# An antibody Fv against a HicB-like antitoxin

The site on this bacterial HicB-like antitoxin domain-containing protein posed a mixed chemical problem: a strand offered backbone hydrogen bonds, aromatic and aliphatic side chains lay exposed around it, and nearby loops carried acidic residues.

Target: MLYPVHIEPGDATHAHGITVPDFPGCFSAADDWSEIPGKVQEVAEAHFADGEPMPGPSDLQRWVESRQYEGGFWLLVDIDRSRGSID

Starting Fv: VH: EVQLVQSGAEVKKPGASVKVSCKASGYNFTDYDMHWVRQAPGQGLEWIGGIDLDHTFLYYRRKFQGRVTMTADTSTSTVYMELSSLRSEDTAVYYCARINSLRLDKDDGDDYWGQGTLVTVSS VL: DVQVTQSPSSLSASVGDRVTITCRSSQSVNKKKGNNRLSWYLHKPGKAPQLLIYDTSNRASGVPDRFSGSGSGTDFTLTISSLQPEDFATYYCLQYYGPILTFGQGTKVEIK

Folding the sequences together gives this model.
């Protein structure tokens, strides 16, 4: 399923910041743009490892005008929910 | 040989939606991103967004977030771009393009572009 | 969003002239990975855009030697060493910043 993912771009000394708003407290980072989908899946699996059900994705439009996420850019990233708990 | 063949011209009213298709052939469909670019009359080229077919993620220019949806059907090697809440300024020629923006290891210098699809928005 | 500004917006030149087009980006393209990811395109009415230069300075397949690209950081240049009649077109730079692509506004080259 496709989830909205906010990216705060890094630079020469900072990794790219990754936030998944549908997963409160779920934050990750990547050094390379190509690593982002893998990092998102990894952090989602870790965040729900204790069997807590993974919430479904919200609409991207909910977040696009939020001041909390002003700056950066948005991806829609496929997260495989079958790898996490789905109770 | 690589080919990108787009759906035909469309005429729409303001507030409607349009869905343009782009069928790819001649290469492994999931090895490359697909991008959408438009040119309005008298204007320059404008990137709309793209879809990474290998890692299954989407990225849209901020201006189009909330109005654009890109999808793909790997069984038919086809990418779709849907633009909703159309306005007269959305009148443009829309191109799909294979541009390898996320694959730094695919530096072969080849781009491929569809023939373009004219979308006209008029009342 | 990344902003990319081309200069000039248009120019007129004669066959055989050396033509230079510049592109300036609001965001450096070579920070963490060290490479500039900027391309140049040629566009003629009724045709799809044609890639000329990729990754700052590499000519795409079949592109004549008269086309060259250079630059780093935020400043990039396309040079046509000896303008030919078929080079009458609009030229665009395209910057890659992660998954985000940004075209310059274009430079129309008119042949006298």
């Amino acid at each position: 399923m496709l989830y909205p993912v906010h990216i705060e771009p890094g630079d020469a000394t900072h990794a790219h910041g990754i936030t998944v708003p549908d997963f409160p407290g779920c934050f990750s980072a990547a050094d390379d743009w190509s690593e982002i989908p893998g990092k998102v899946q990894e952090v989602a699996e870790a965040h729900f490892a204790d069997g807590e059900p993974m919430p479904g994705p919200s609409d991207l439009q909910r977040w696009v005008e939020s001041r909390q996420y002003e700056g950066g850019f948005w991806l829609l990233v496929d997260i495989d929910r079958s790898r996490g708990s789905i109770d | 040989e690589v080919q990108l063949v787009q759906s035909g011209a469309e005429v729409k009213k303001p507030g409607a939606s349009v869905k343009v298709s782009c069928k790819a052939s001649g290469y492994n469909f999931t090895d490359y991103d697909m991008h959408w670019v438009r040119q309005a009359p008298g204007q320059g080229l404008e990137w709309i967004g793209g879809i990474d077919l290998d890692h299954t993620f989407l990225y849209y220019r901020r201006k189009f977030q909330g109005r654009v949806t890109m999808t793909a059907d790997t069984s038919t090697s086809t990418v779709y771009m849907e633009l909703s809440s159309l306005r007269s300024e959305d009148t443009a020629v829309y191109y799909c393009a294979r541009i390898n923006s996320l694959r730094l290891d695919k530096d072969d210098g080849d781009d491929y572009w569809g023939q373009g699809t004219l979308v006209t928005v008029s009342s | 969003d990344v902003q990319v500004t081309q200069s000039p917006s248009s120019l007129s030149a004669s066959v055989g002239d050396r033509v230079t087009i510049t592109c300036r980006s609001s965001q450096s393209v070579n920070k963490k990975k060290g490479n500039n990811r900027l391309s140049w395109y040629l566009h003629k009415p009724g045709k799809a855009p044609q890639l000329l230069i990729y990754d700052t300075s590499n000519r795409a397949s079949g592109v004549p030697d008269r086309f060259s690209g250079s630059g780093s950081g935020t400043d990039f240049t396309l040079t046509i060493s000896s303008l030919q009649p078929e080079d009458f077109a609009t030229y665009y730079c395209l910057q890659y910043y992660g998954p985000i692509l940004t075209f310059g506004q274009g430079t129309k080259v008119e042949i006298k």

Nothing was measured at the bench, and all structures and binding effects were computed. HC and LC mark the binder's heavy and light chains, each numbered sequentially; residues without a prefix belong to the target.

## CDR-H2 and the target strand

Candidate 1 combined HC F57M, HC L58I and LC G34N. HC F57 had rested against P37, L75 and V77, HC L58 had touched L2 and L76 and paired with the L76 backbone, and LC G34 had no steady partner. Predicted affinity was essentially unchanged, so the start remained the baseline. Methionine added W33, while isoleucine kept only the backbone bond, possibly an even trade.

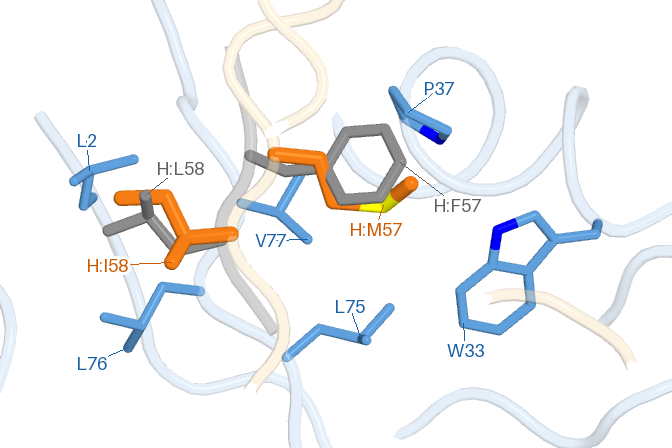
HC F57M and HC L58I are shown near P37, L75 and L76, with old side chains gray, new ones orange and target residues blue. Here and below, any dashes link polar atoms that lie close in one sampled model; the text follows the consensus of the predictions, so the two can differ.

Candidate 2 paired LC G34N with HC T56S, whose threonine had lain against D78 and bonded to its backbone. It was predicted to bind worse. No reliable pose emerged, though threonine's branching may have favored an extended backbone.

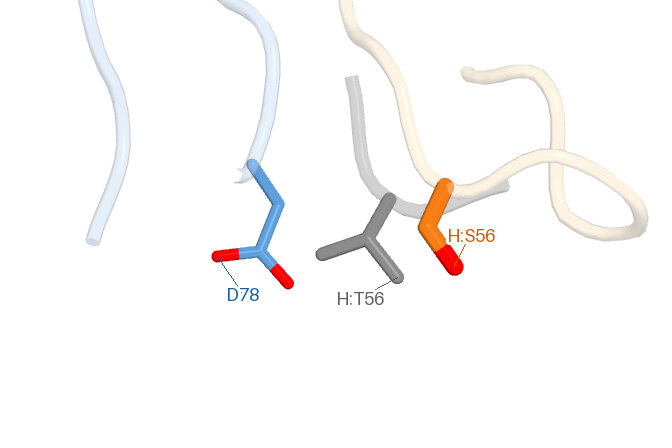
HC T56S is shown beside D78.

Candidate 3 carried HC H55V, LC K32L and LC G98L. The histidine had contacted P37, while the lysine had grazed D31 and the glycine W33. Predicted affinity decreased. Without a dependable pose, the cause stayed unresolved.

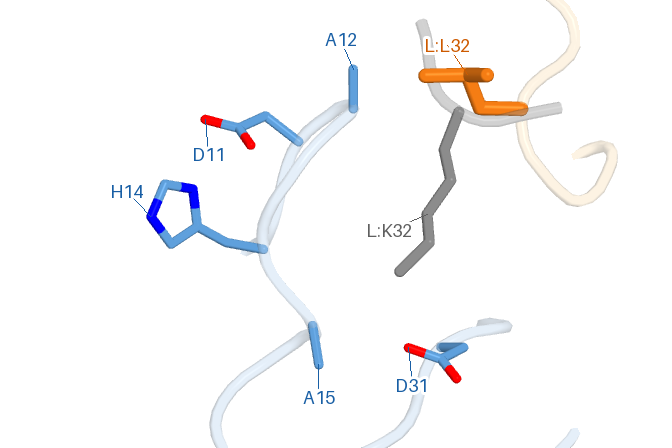
LC K32L is overlaid on the earlier pose near D11, A12 and D31.

## CDR-L1 and the acidic loops

Candidate 4 joined HC F57M, at the P37, L75 and V77 patch, with LC Q27V and LC N30D, where neither original residue had a steady contact. It was predicted to bind better and became the baseline. Methionine held the same patch and LC D30 reached A12; either might have helped.

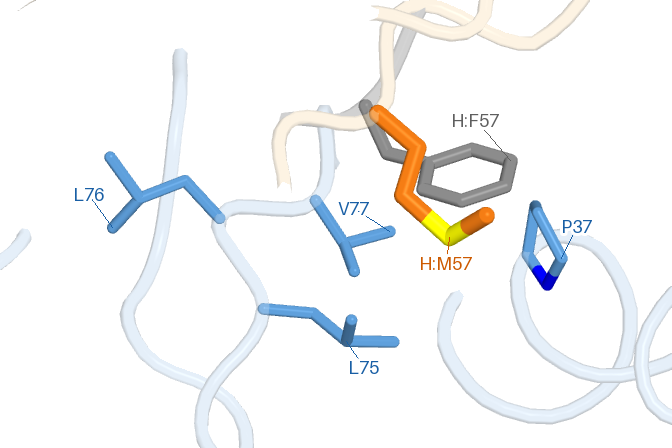
HC F57M is shown among P37, L75, L76 and V77.

Candidate 5 introduced LC K31D and LC Y96I at positions without stable target contacts. Predicted affinity increased, and both substitutions were carried forward. LC D31 brushed D11 and A12, LC I96 remained unengaged, and HC Q65 gained L60. These contacts did not clearly explain the gain.

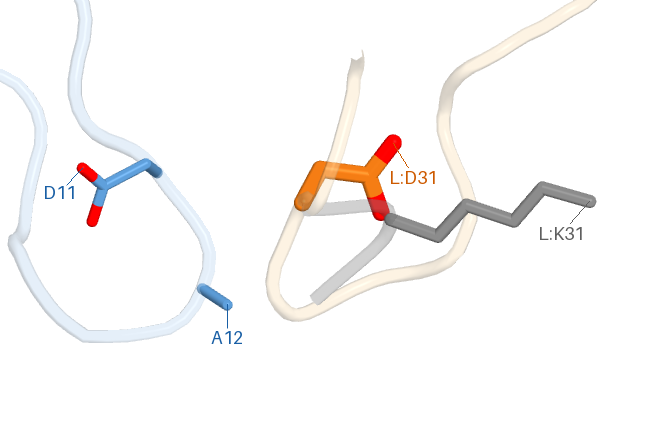
LC K31D is shown near D11 and A12, with the old binder overlaid on the new pose.

Candidate 6 made LC D30N and LC G98E. In the baseline, the aspartate had a backbone hydrogen bond with A12 and the glycine skimmed W33. The pair was predicted to destabilize the complex greatly. LC N30 touched A12 without that bond, LC E98 packed against and hydrogen-bonded with W33, and LC N35 lost its own W33 contact. Glutamate may have crowded out a better arrangement.

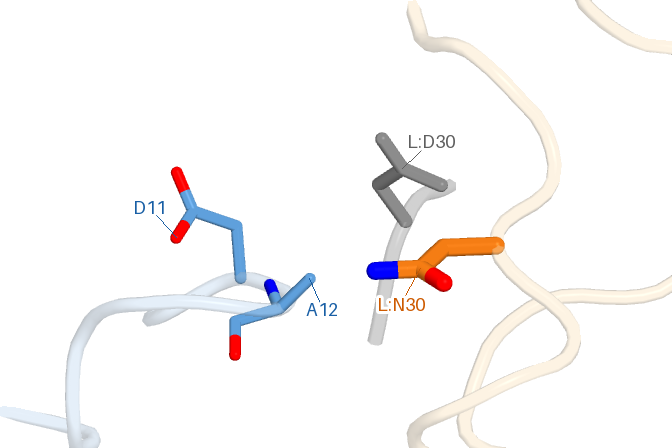
LC D30N is shown beside D11 and A12.

Candidate 7 combined LC K32F, at a lysine then lacking a steady partner, with LC G98T, at the edge of W33. It was predicted to bind far worse. Its pose was uncertain, but the recurring loss of glycine suggested a constraint on space or backbone shape.

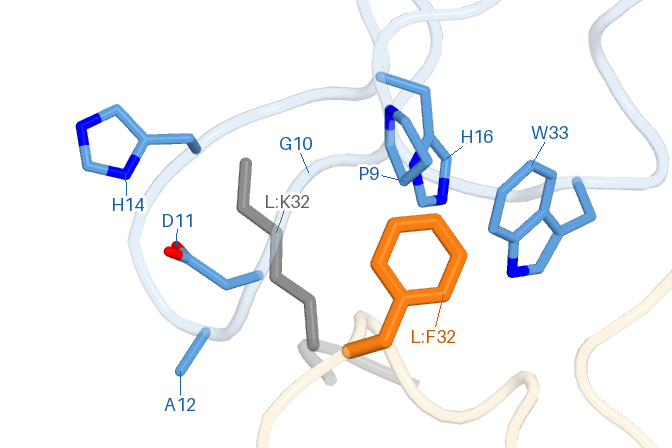
LC K32F is overlaid on the earlier pose near P9, A12 and W33.

## The hydrophobic surface around W33 and L75

Candidate 8 brought the reversion HC M57F together with LC K32Y. Methionine had covered P37, L75 and V77, while the lysine was unengaged. Predicted affinity fell. Phenylalanine kept those partners and tyrosine found none, but HC Q65 lost L60 and LC N35 lost W33. The rigid ring may have seated the Fv less favorably.

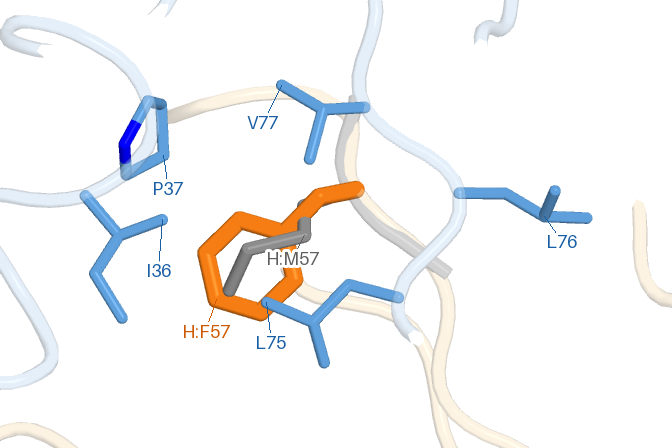
HC M57F is shown among I36, P37, L75 and V77.

Candidate 9 comprised HC L102N, LC D30L and LC P99R. The leucine had leaned on W33, the aspartate had bonded to the A12 backbone, and the proline had bridged W33 and F73. Predicted affinity dropped sharply. No trustworthy pose resulted; putting polar groups against aromatic rings was a plausible cost.

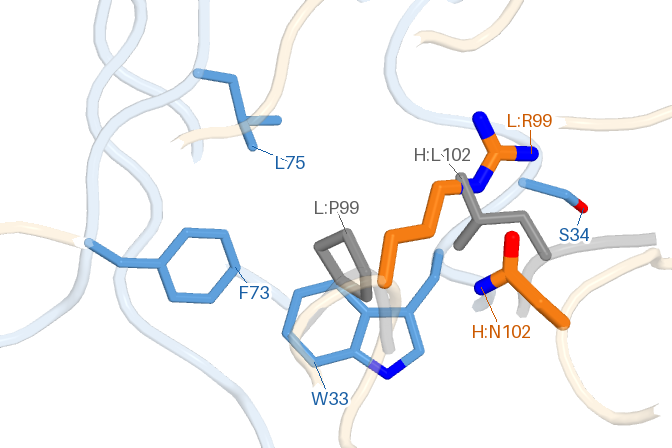
LC P99R and HC L102N are overlaid on the earlier pose near W33 and F73.

Candidate 10 made HC L102S, LC G98W and LC I100F, replacing residues that had respectively contacted W33, grazed it and met F73. It was predicted to bind worse. Serine made no steady contact, while the new rings reached W33 and F73. The pose shifted, however, parting LC Y97 from P9 and LC P99 from W33, so the added bulk probably displaced existing packing.

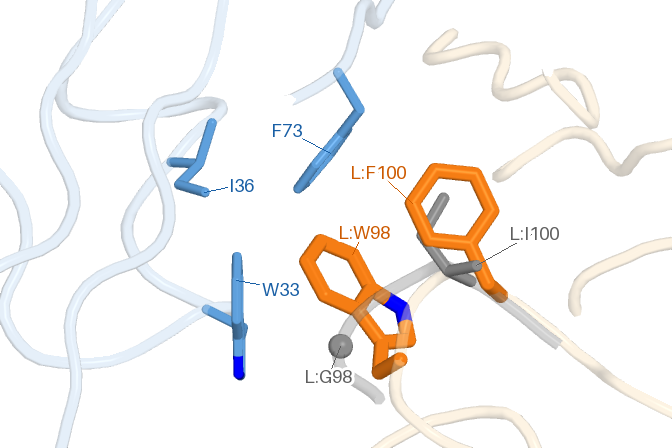
LC I100F and LC G98W are shown with W33, I36 and F73.

Candidate 11 carried HC D110N, LC K32S and LC P99D. Of the old residues, only the proline had steadily engaged the target, at W33 and F73. A large destabilization was predicted. The pose was unresolved, but losing proline's nonpolar ring and backbone restraint seemed a likely cause.

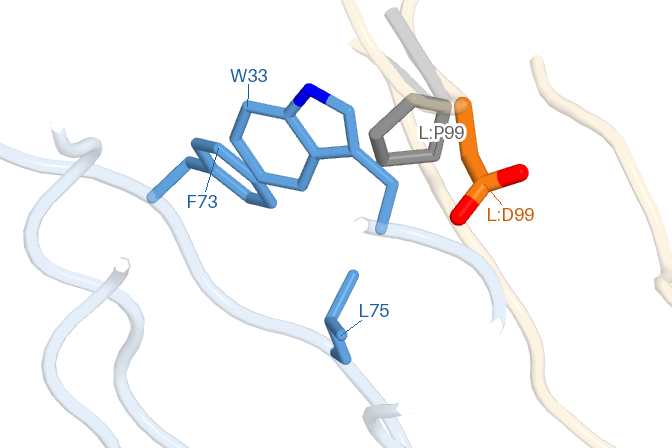
LC P99D is overlaid on the earlier pose near W33, F73 and L75.

## CDR-H2 and the neighboring aromatic patch

Candidate 12 combined HC D52L with HC L58I. The aspartate had no steady partner; the leucine had touched L2 and L76 and bonded to the L76 backbone. The substitutions were predicted to stabilize the complex, and both entered the baseline. HC L52 brushed P37, HC I58 kept L2 and the backbone bond, and HC M57 gained I36. Removing a charge beside this hydrophobic patch may have helped, although neither substitution was tried alone.

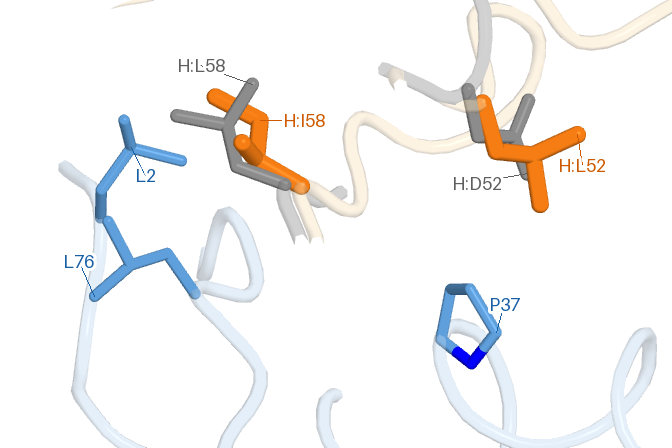
HC L58I and HC D52L are shown with L2, P37 and L76.

Candidate 13 introduced HC T56K and LC N35V. The threonine had paired with the D78 backbone, and the asparagine had both packed against and hydrogen-bonded to W33. Predicted affinity decreased. Lysine preserved the backbone bond without gaining a salt bridge, and valine let go of W33, perhaps the greater cost.

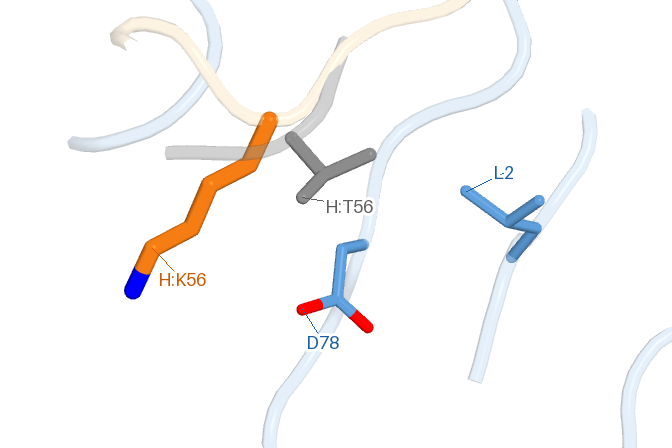
HC T56K is shown near L2 and D78.

Candidate 14 paired HC I58F, at the L2 contact and L76 backbone bond, with LC P99G, at W33 and F73. It was predicted to bind much worse. Phenylalanine added packing with L76, LC V2 reached F73, and D31 gained a salt bridge with LC K32 and a hydrogen bond from LC N35 to its backbone. Glycine, however, only skimmed W33, and the additions apparently could not replace proline.

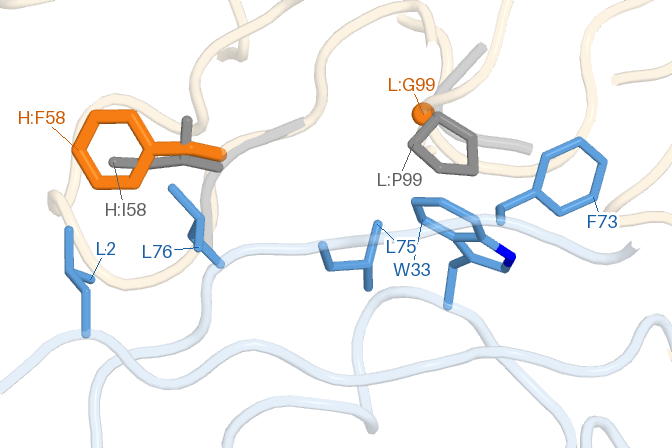
HC I58F and LC P99G are shown with L2, W33, F73 and L76.

Candidate 15 made HC L104H, at an unengaged leucine, and LC P99S, at the proline spanning W33 and F73. Predicted affinity decreased steeply. No pose was dependable, but the result again pointed to the missing proline.

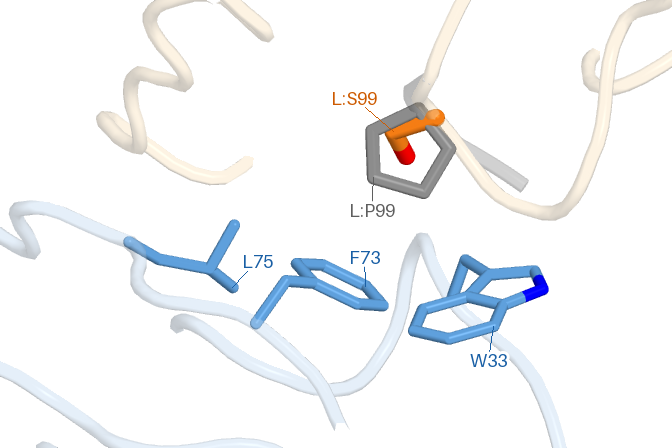
LC P99S is overlaid on the earlier pose near W33, F73 and L75.

Candidate 16 combined HC M57W and HC I58T. Methionine had covered I36, P37, L75 and V77, while isoleucine had met L2 and the L76 backbone. The pair was predicted to destabilize the complex severely. With no reliable pose, an oversized indole and a hydroxyl beside L2 remained only plausible explanations.

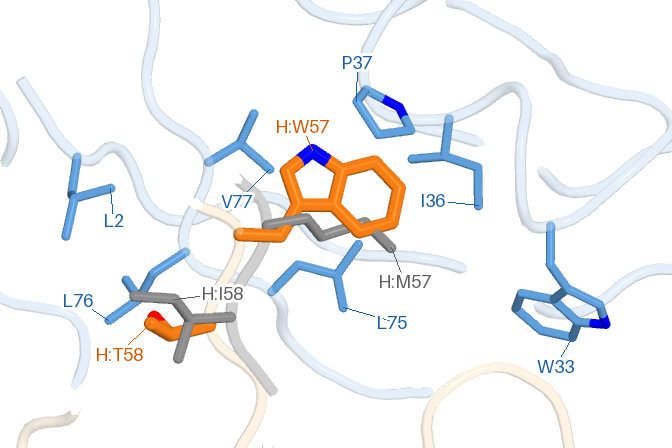
HC M57W and HC I58T are overlaid on the earlier pose near L2, P37, L75 and L76.

## The whole interface

Candidate 12 was the best design, carrying HC D52L, HC F57M, HC L58I, LC Q27V, LC N30D, LC K31D and LC Y96I. It was predicted to bind far better than the start, with moderate confidence in its modelled interface.

Final Fv: VH: EVQLVQSGAEVKKPGASVKVSCKASGYNFTDYDMHWVRQAPGQGLEWIGGILLDHTMIYYRRKFQGRVTMTADTSTSTVYMELSSLRSEDTAVYYCARINSLRLDKDDGDDYWGQGTLVTVSS VL: DVQVTQSPSSLSASVGDRVTITCRSSVSVDDKKGNNRLSWYLHKPGKAPQLLIYDTSNRASGVPDRFSGSGSGTDFTLTISSLQPEDFATYYCLQIYGPILTFGQGTKVEIK

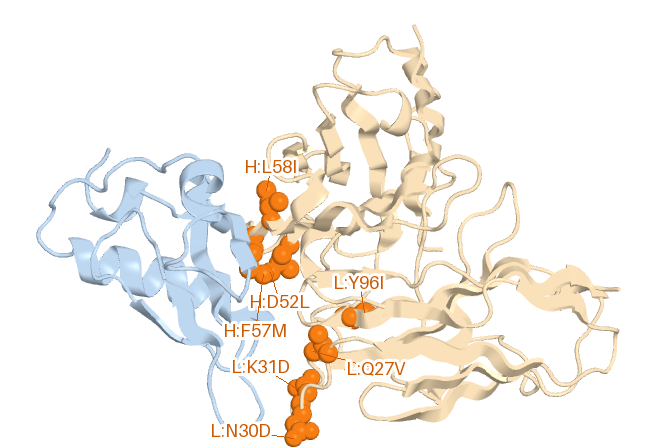
The final complex is shown with the target pale blue, the binder pale orange and side chains differing from the start as orange spheres.

Because substitutions always came in groups, preferences at single positions remained inferences. Along the strand, the predictions favored backbone pairing of HC T56 with D78 and HC I58 with L76. Around it they favored aliphatic side chains: flexible HC M57 against I36, P37, L75 and V77, isoleucine or leucine facing L2, and possibly HC L52 near P37. The rings of HC H55, HC Y59 and HC Y60 covered P37, L75 and L76.

At W33 and F73, the predictions favored compact nonpolar packing from LC P99, LC I100 and HC L102, together with the hydrogen bond from LC N35 to W33. Every candidate that replaced LC G98, LC P99 or LC K32 was predicted to bind worse, though the lysine was always changed alongside another suspect. The predictions argued for keeping that glycine-proline pair, and against polar replacements for HC L102 or extra bulk that gained new contacts at the expense of existing ones.